Stepwise changes to a nanobody against Cas2

Target, the CRISPR-associated endonuclease Cas2: MSVLIFDIPRDSNTVEKRINRELRRMDAKMIQHSVWQLDDVQDLMKVALEIKQSGGKARILEERFIF

Starting nanobody (VHH): QVQLQESGGGLVQPGGSLRLSCAASGFTFKDSIMYWVRQAPEKGLEWVSTILSKDGSTYYKDSVKGRFTVSRDNAKNTLYLQMNSLKPEDAAQYYCAKPKGRIYLVGDDDLEYLYRGQGTQVTVSS

Here is the predicted structure of the unmutated complex.
């Protein structure tokens, strides 16, 4: 399970709304504001690269159980 | 062992074209996201392009969009970058790159954590 974390410039509200809609359409789960979870890492990469092309920052992390 | 070998660099005039190739081995190329990154003298690494493996979607830095085209041939384990309308600011060492394990990074500061080849030099006469 992979997690997308992003930061979109404050004056890019339209971009953020579009990104959130795309993530919901992929059935991604929002963990908290600007933090989304999805199994398919390449679908998250699409979103991350769209964010980067819009002047934002994004990072994808892989979840691990640590006990 | 992961091996990435870039070729096709050279000296061109402004407005000219080059096609870079990257021969890949030591991993399942068809399943890997691939990157082109570049580095000009005394500068950090700069993201140029990414191509996904799942559906072949391509992404470009704004300054090269419309001029550069990334493609892949999974049967030949080869990544390509077609560079048209070259400008002096495109002069750099160009690297083919892939993710390192579970690291999928898109920030310029994070590009150093990719597996890269030795690079191929692109020089644009001014």
């Amino acid at each position: 399970m992979s997690v997308l974390i992003f930061d979109i410039p404050r004056d890019s509200n339209t971009v953020e709304k579009r990104i959130n809609r795309e993530l919901r359409r992929m059935d991604a789960k929002m963990i908290q504001h600007s933090v989304w979870q999805l199994d398919d890492v390449q679908d998250l990469m699409k979103v991350a690269l769209e964010i980067k092309q819009s002047g934002g920052k994004a990072r994808i992390l892989e979840e691990r159980f640590i006990f | 062992q992961v091996q990435l070998q870039e070729s096709g660099g050279g000296l061109v005039q402004p407005g000219g074209s080059l096609r870079l190739s990257c021969a890949a081995s030591g991993f399942t190329f068809k399943d890997s996201i691939m990157y082109w990154v570049r580095q000009a003298p005394e500068k950090g690494l700069e993201w140029v392009s990414t191509i996904l493996s799942k559906d072949g979607s391509t992404y470009y830095k704004d300054s090269v969009k419309g001029r550069f085209t990334v493609s892949r041939d999974n049967a030949k384990n080869t990544l390509y970058l077609q560079m048209n309308s070259l400008k002096p600011e495109d002069a750099a060492q160009y690297y083919c790159a892939k993710p390192k394990g579970r690291i999928y990074l898109v920030g310029d500061d994070d590009l150093e954590y990719l597996y890269r080849g030795q690079g191929t030099q692109v020089t644009v006469s001014s």

Residues are numbered sequentially along each chain, not by an antibody scheme. All structures and binding outcomes here are computed estimates, and none has been measured.

The site is a helix and a neighbouring strand of the target. Its Val41, Met45, Leu49 and Ile60 form a hydrophobic patch, with Asp40, Gln42, Asp43 and Lys46 toward the start of the helix and Arg59 and Glu62 on the strand. The binder's Ile33, Trp47, Leu52 and Tyr59 lie against the helix, while its Lys54 and Asp55 pair with opposite charges there. CDR3 reaches across to the strand.

Step 1 makes two changes in CDR3, Arg102 to Gly and Leu105 to Asp. Arg102 rests against target Glu62 and forms a salt bridge with it, while Leu105 only grazes target Arg59. The result is a better predicted binder and becomes the working design. Asp105 now forms a salt bridge with Arg59, and binder Gly102 and Tyr104 make backbone-to-backbone hydrogen bonds with target Glu62 and Ile60. Binder Ile103 settles against target Arg59 and Leu61, although binder Val106 loses its backbone bond to target Lys52. Closer pairing with the strand and the new charge pair probably outweigh the lost salt bridge, but neither change can be credited alone.

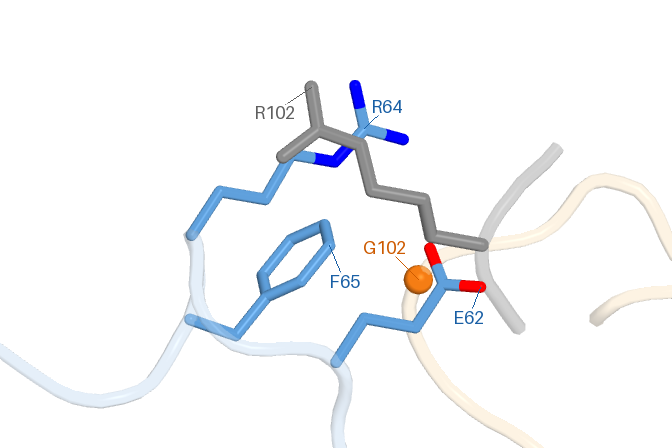
Arg102 to Gly, with the old side chain in gray, the new residue in orange and target Glu62, Arg64 and Phe65 in blue. Dashes in these pictures mark polar contacts in a single prediction; only those that persist from model to model count as bonds in the text.

Step 2 changes Pro99 to Ala, at a CDR3 position with no stable contact with the target. The modelled interaction gets weaker, so Pro99 stays. Alanine makes no contact either, but packing is lost between binder Thr50 and target Leu49, and between binder Ile103 and target Arg59. Proline restricts the backbone and may help hold the loop in a shape that fits.

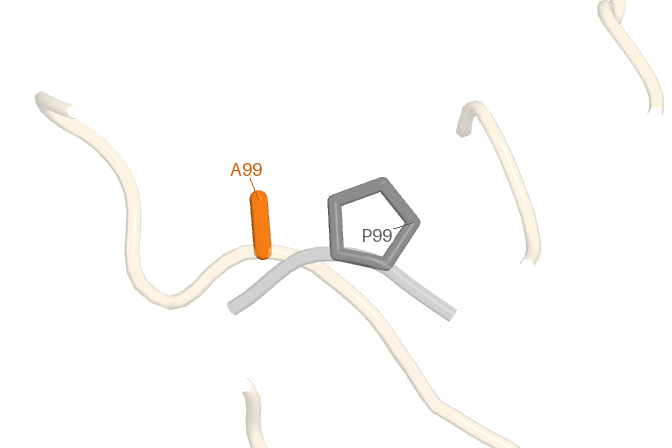
Pro99 to Ala, with no target residue near enough to draw.

Step 3 combines Ser32 to Tyr in CDR1 with Tyr113 to Phe in CDR3. Neither original residue touches the target consistently. This variant is less likely to bind, by the model, and is dropped. The new rings find no partners, while binder Tyr104 loses the hydrogen bond and packing it has with target Glu62, and binder Ile103 comes away from target Arg59. The effect appears indirect, and the contacts do not show which change causes it.

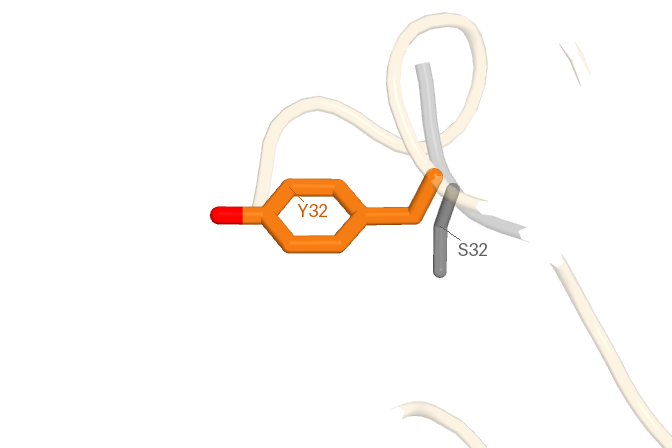
Ser32 to Tyr, with no target residue within drawing range.

Step 4 changes Tyr104 to Asn and Gly107 to Asp, both in CDR3. Tyr104 lies against target Val41, Met45, Ile60 and Glu62, pairs its backbone with Ile60 and hydrogen bonds to Glu62. Gly107 just brushes target Lys52. The pair gives a far poorer predicted binder and is not kept. The model cannot place this variant reliably, so there are no new contacts to read. Removing a large ring from a hydrophobic patch is a plausible cause, though replacing a flexible glycine could also strain the loop.

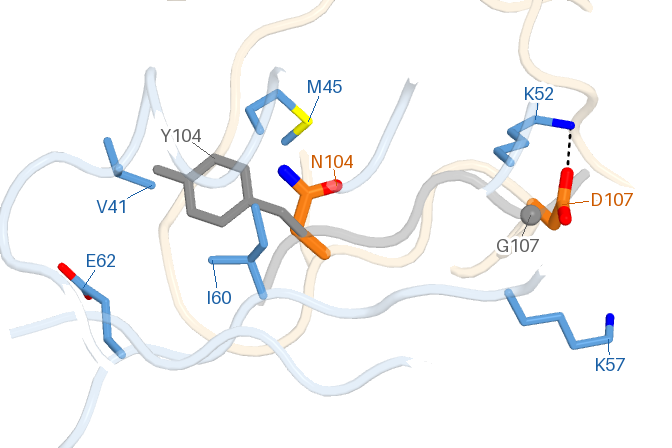
Tyr104 to Asn and Gly107 to Asp, with target Val41, Met45, Lys52, Lys57, Ile60 and Glu62.

Step 5 changes Tyr104 to Val alone, replacing the same ring that spans target Val41, Met45, Ile60 and Glu62. The modelled interaction gets much weaker, and the working design keeps its tyrosine. Valine scarcely reaches Met45 and Ile60. Binder Gly102 loses its bonds to Glu62 and binder Ile103 leaves target Arg59, with only new packing of binder Lys54 on target Asp40 in return. Being hydrophobic is evidently not enough here. The reach of tyrosine probably both covers the patch and steadies the loop along the strand.

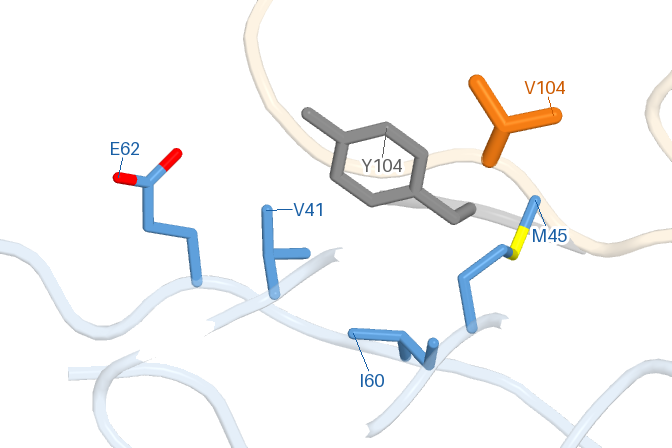
Tyr104 to Val, beside target Val41, Met45, Ile60 and Glu62.

Step 6 pairs Tyr35 to Ile in CDR1 with Asp105 to Glu in CDR3. In the working design, Tyr35 has only a glancing contact with target Met45, and Asp105 forms the salt bridge with target Arg59. The variant is a poorer predicted binder and is set aside. Glu105 keeps the bridge, Ile35 has no lasting contact, and binder Lys54 gains packing on target Asp40. Either the missing ring or the longer, more flexible acid could account for the loss.

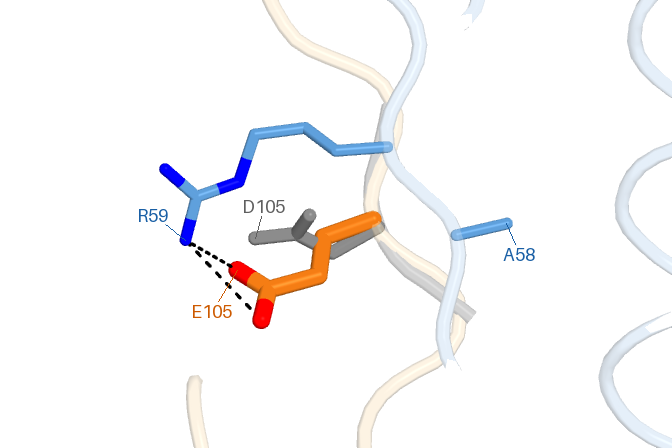
Asp105 to Glu, next to target Ala58 and Arg59.

Step 7 changes Tyr113 to Phe and Leu114 to Ile, two CDR3 neighbours that make no regular contact with the target. The modelled interaction gets stronger, and both changes enter the working design. Neither new side chain engages the target. Elsewhere, binder Gly107 gains a backbone hydrogen bond to target Lys52, and binder Asp110 loses its salt bridge with target Arg59. The loop may have shifted, but these contacts do not clearly explain the gain. Phe113 also appears in step 3, so the same change can belong to pairs with opposite outcomes.

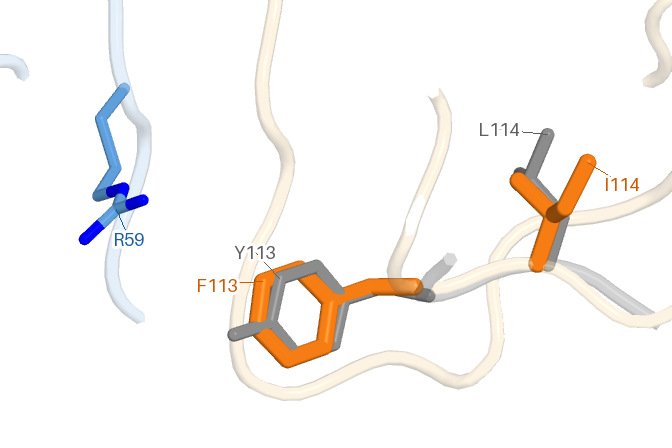
Tyr113 to Phe and Leu114 to Ile, with target Arg59.

Step 8 changes Phe113 to Asn, replacing a ring that has no settled contact with the target. By the model, binding is about as likely as before, and Phe113 remains. Asparagine makes no contact either. Since such different side chains fare alike, this position seems to contribute little in the current loop.

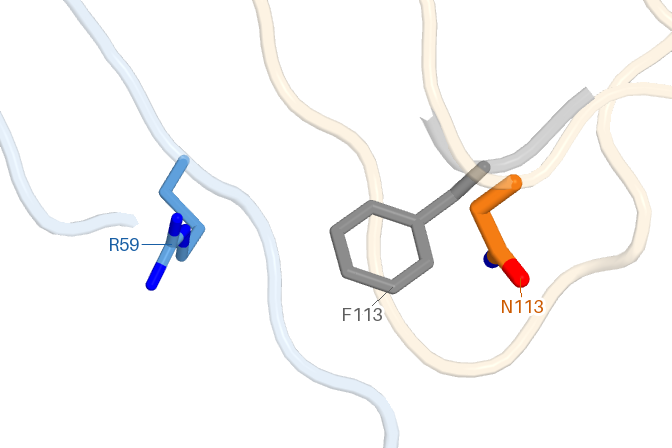
Phe113 to Asn, shown with target Arg59.

Step 9 combines Lys54 to Arg in CDR2 with Gly102 to Asp in CDR3. Lys54 forms salt bridges with target Asp40 and Asp43, and both packs against target Gln42 and makes a backbone bond to it. Gly102 makes two hydrogen bonds to target Glu62 through its backbone. The result is much less likely to bind, by the model, and neither change is kept. Arg54 retains the bridges and the bond but brings its positive charge close to target Lys46. Asp102 keeps only the backbone-to-backbone bond and puts an acid near Glu62. Repulsion between like charges could contribute at either site.

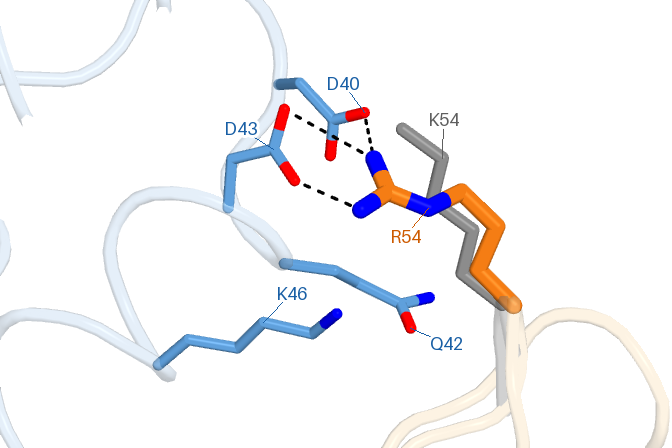
Lys54 to Arg, among target Asp40, Gln42, Asp43 and Lys46.

Step 10 changes Ser53 to Leu in CDR2. The serine holds target Gln42 with both a backbone and a side-chain hydrogen bond. A far poorer predicted binder results, so Ser53 stays. Leucine keeps the backbone bond and leans on Gln42, but has no hydroxyl for the second bond. In CDR3, binder Gly102 loses one bond to target Glu62 and binder Gly107 loses its bond to target Lys52. A small polar residue seems to suit this spot, and the extra bulk may shift the whole binder.

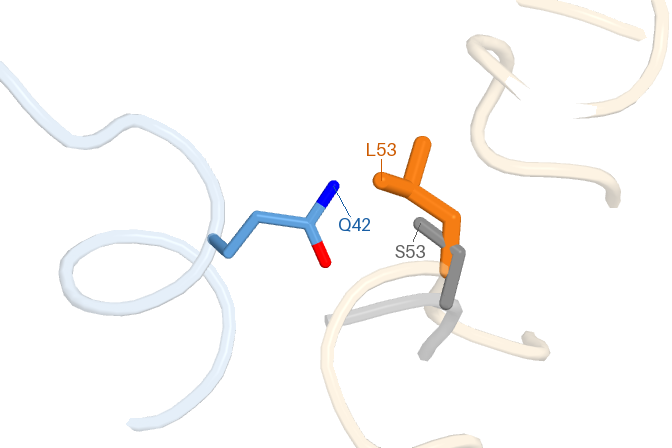
Ser53 to Leu, beside target Gln42.

Step 11 changes Thr50 to Val in CDR2 and Gly101 to Ile in CDR3. Thr50 sits against target Leu49, and Gly101 is in marginal contact with target Glu62. The modelled interaction gets far weaker, and the pair is discarded. Both new residues have much the same contacts as the old ones. However, binder Val106 comes off target Ala58 and binder Gly107 loses its bond to target Lys52. A branched side chain in place of glycine may distort CDR3, though the loss of the threonine hydroxyl cannot be ruled out.

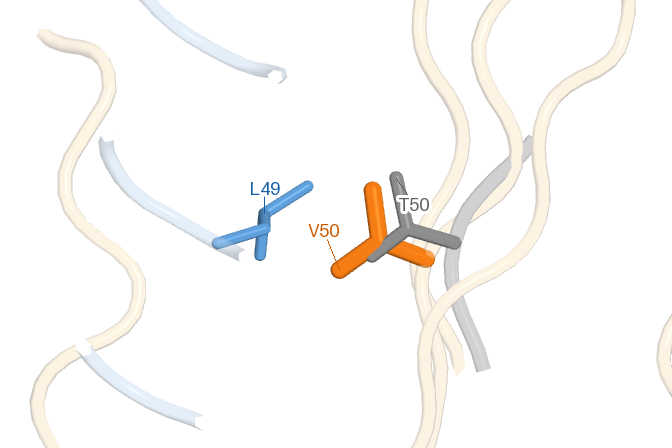
Thr50 to Val, next to target Leu49.

Step 12 combines Gly101 to Ala with Tyr104 to Ser. Gly101 skims target Glu62, while Tyr104 covers target Val41, Met45 and Ile60 and bonds to Glu62. By the model this variant is far less likely to bind, and the working design stands. No dependable bound arrangement emerges. Serine is much too short to replace the ring, which agrees with steps 4 and 5, although Ala101 may add to the loss.

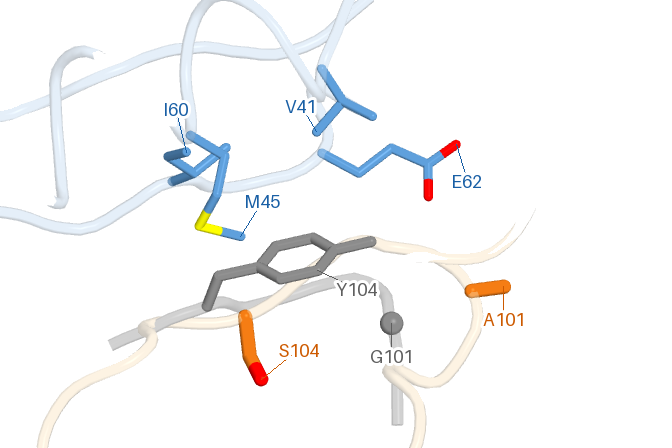
Tyr104 to Ser and Gly101 to Ala, with target Val41, Met45, Ile60 and Glu62.

Step 13 changes Asp110 to Leu in CDR3. Asp110 has had no stable target contact since its bridge to target Arg59 went in step 7. The change gives a better predicted binder and is carried forward. Leu110 has no stable contact either, but binder Asp109 now forms a salt bridge with Arg59, and binder Phe113 packs against the same arginine. The backbone bond to target Lys52 moves from binder Gly107 back to Val106. Removing an unpaired charge from a run of acidic residues may let the loop settle with its other side chains better placed.

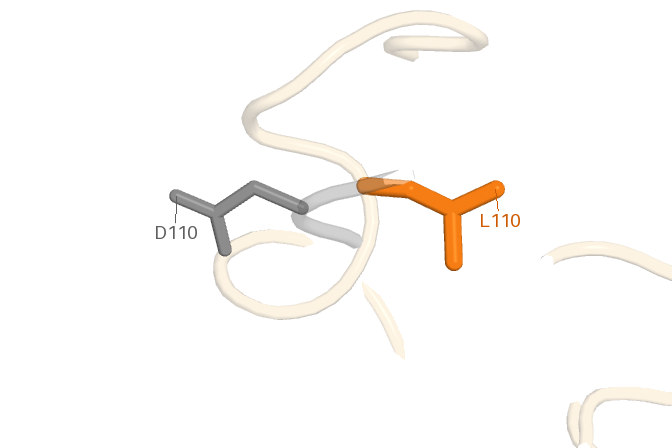
Asp110 to Leu, with the old binder laid onto the new pose and no target residue close enough to draw.

Step 14 changes Gly102 to Arg and Phe113 to Tyr, restoring two starting residues. Gly102 has its two backbone bonds to target Glu62, and Phe113 rests on target Arg59. The modelled interaction gets weaker, so neither is restored in the working design. Arg102 keeps both bonds, which shows that they do not require glycine, but it does not regain its original salt bridge. Tyr113 hardly meets Arg59. That reduced packing may explain the loss, as may a long charged side chain with no partner at 102.

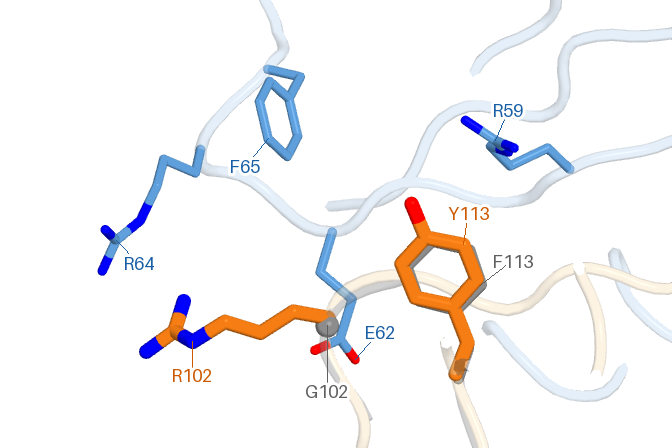
Gly102 to Arg and Phe113 to Tyr, with target Arg59, Glu62, Arg64 and Phe65.

Step 15 changes Asp109 to Trp, at the CDR3 position now bridged to target Arg59. The variant is a much poorer predicted binder, and Asp109 is retained. Tryptophan spreads over target Lys57, Ala58 and Arg59, but the salt bridge is gone. So are backbone bonds from binder Tyr60, Gly102 and Val106 to target Gln53, Glu62 and Lys52, respectively. This basic stretch of strand appears better served by an acid than by a large ring, whose bulk may disturb the wider fit.

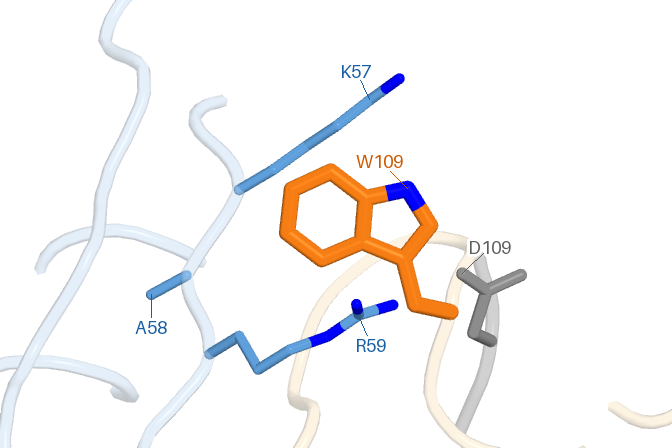
Asp109 to Trp, alongside target Lys57, Ala58 and Arg59.

Step 16 makes two changes in CDR2, Thr50 to Asn and Ser57 to Pro. Thr50 touches target Leu49, and Ser57 lightly brushes target Lys46. Binding becomes far less likely, by the model, and both changes are dropped. The predicted placement is too uncertain to give contacts. Asparagine may be too polar beside Leu49, and proline, which lacks a backbone NH, may disrupt the local structure.

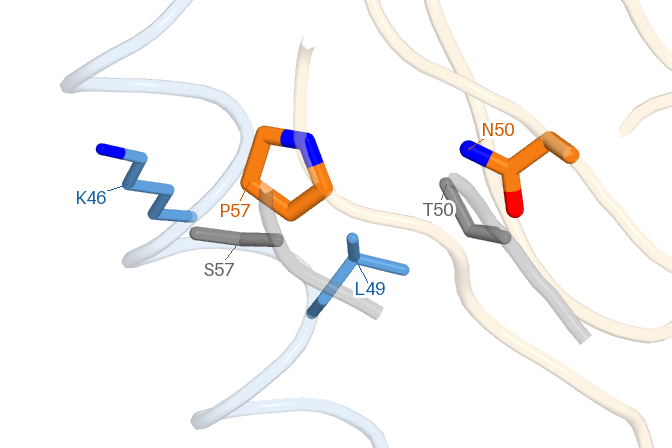
Thr50 to Asn and Ser57 to Pro, with target Lys46 and Leu49.

The best design overall is the working design from step 13. It carries Arg102 to Gly, Leu105 to Asp, Asp110 to Leu, Tyr113 to Phe and Leu114 to Ile, all in CDR3. It is a far better predicted binder than the starting nanobody, and its interface is modelled with confidence.

Final sequence: QVQLQESGGGLVQPGGSLRLSCAASGFTFKDSIMYWVRQAPEKGLEWVSTILSKDGSTYYKDSVKGRFTVSRDNAKNTLYLQMNSLKPEDAAQYYCAKPKGGIYDVGDDLLEFIYRGQGTQVTVSS

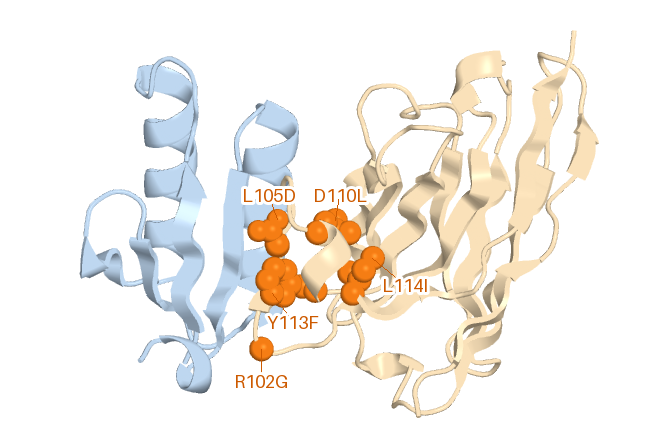
The whole final complex, with the target in pale blue, the binder in pale orange and the side chains that differ from the start as orange spheres.

Against this target, the predictions favor a binder that covers the hydrophobic patch and pairs its CDR3 backbone with the strand. The clearest requirement is the large aromatic side chain of binder Tyr104. Beside it, the compact, nonpolar Val106 fits among target Met45, Ala48, Leu49, Lys52 and Ala58. The backbones of binder Gly102, Tyr104 and Val106 bond to those of target Glu62, Ile60 and Ala58. Binder Ile33, Trp47, Thr50, Leu52 and Tyr59 complete the cover of the helix, though, like Val106, none is tested alone.

Around the patch, the predictions favor matched charges and small polar groups. Binder Asp105 and Asp109 meet target Arg59, and binder Asp108 meets target Lys57. In CDR2, Lys54 pairs with target Asp40 and Asp43, Asp55 pairs with target Lys46, and Ser53 bonds to target Gln42.

The model argues most clearly against shrinking binder Tyr104 or trading the polar contacts of Ser53 and Asp109 for hydrophobic bulk. It also prefers to keep binder Pro99 and, on the less certain evidence of paired changes, Thr50 and the CDR3 glycines. Positions without target contacts still deserve attention, since leucine in place of the unpaired acid at binder position 110 improves predicted binding, apparently through its neighbours.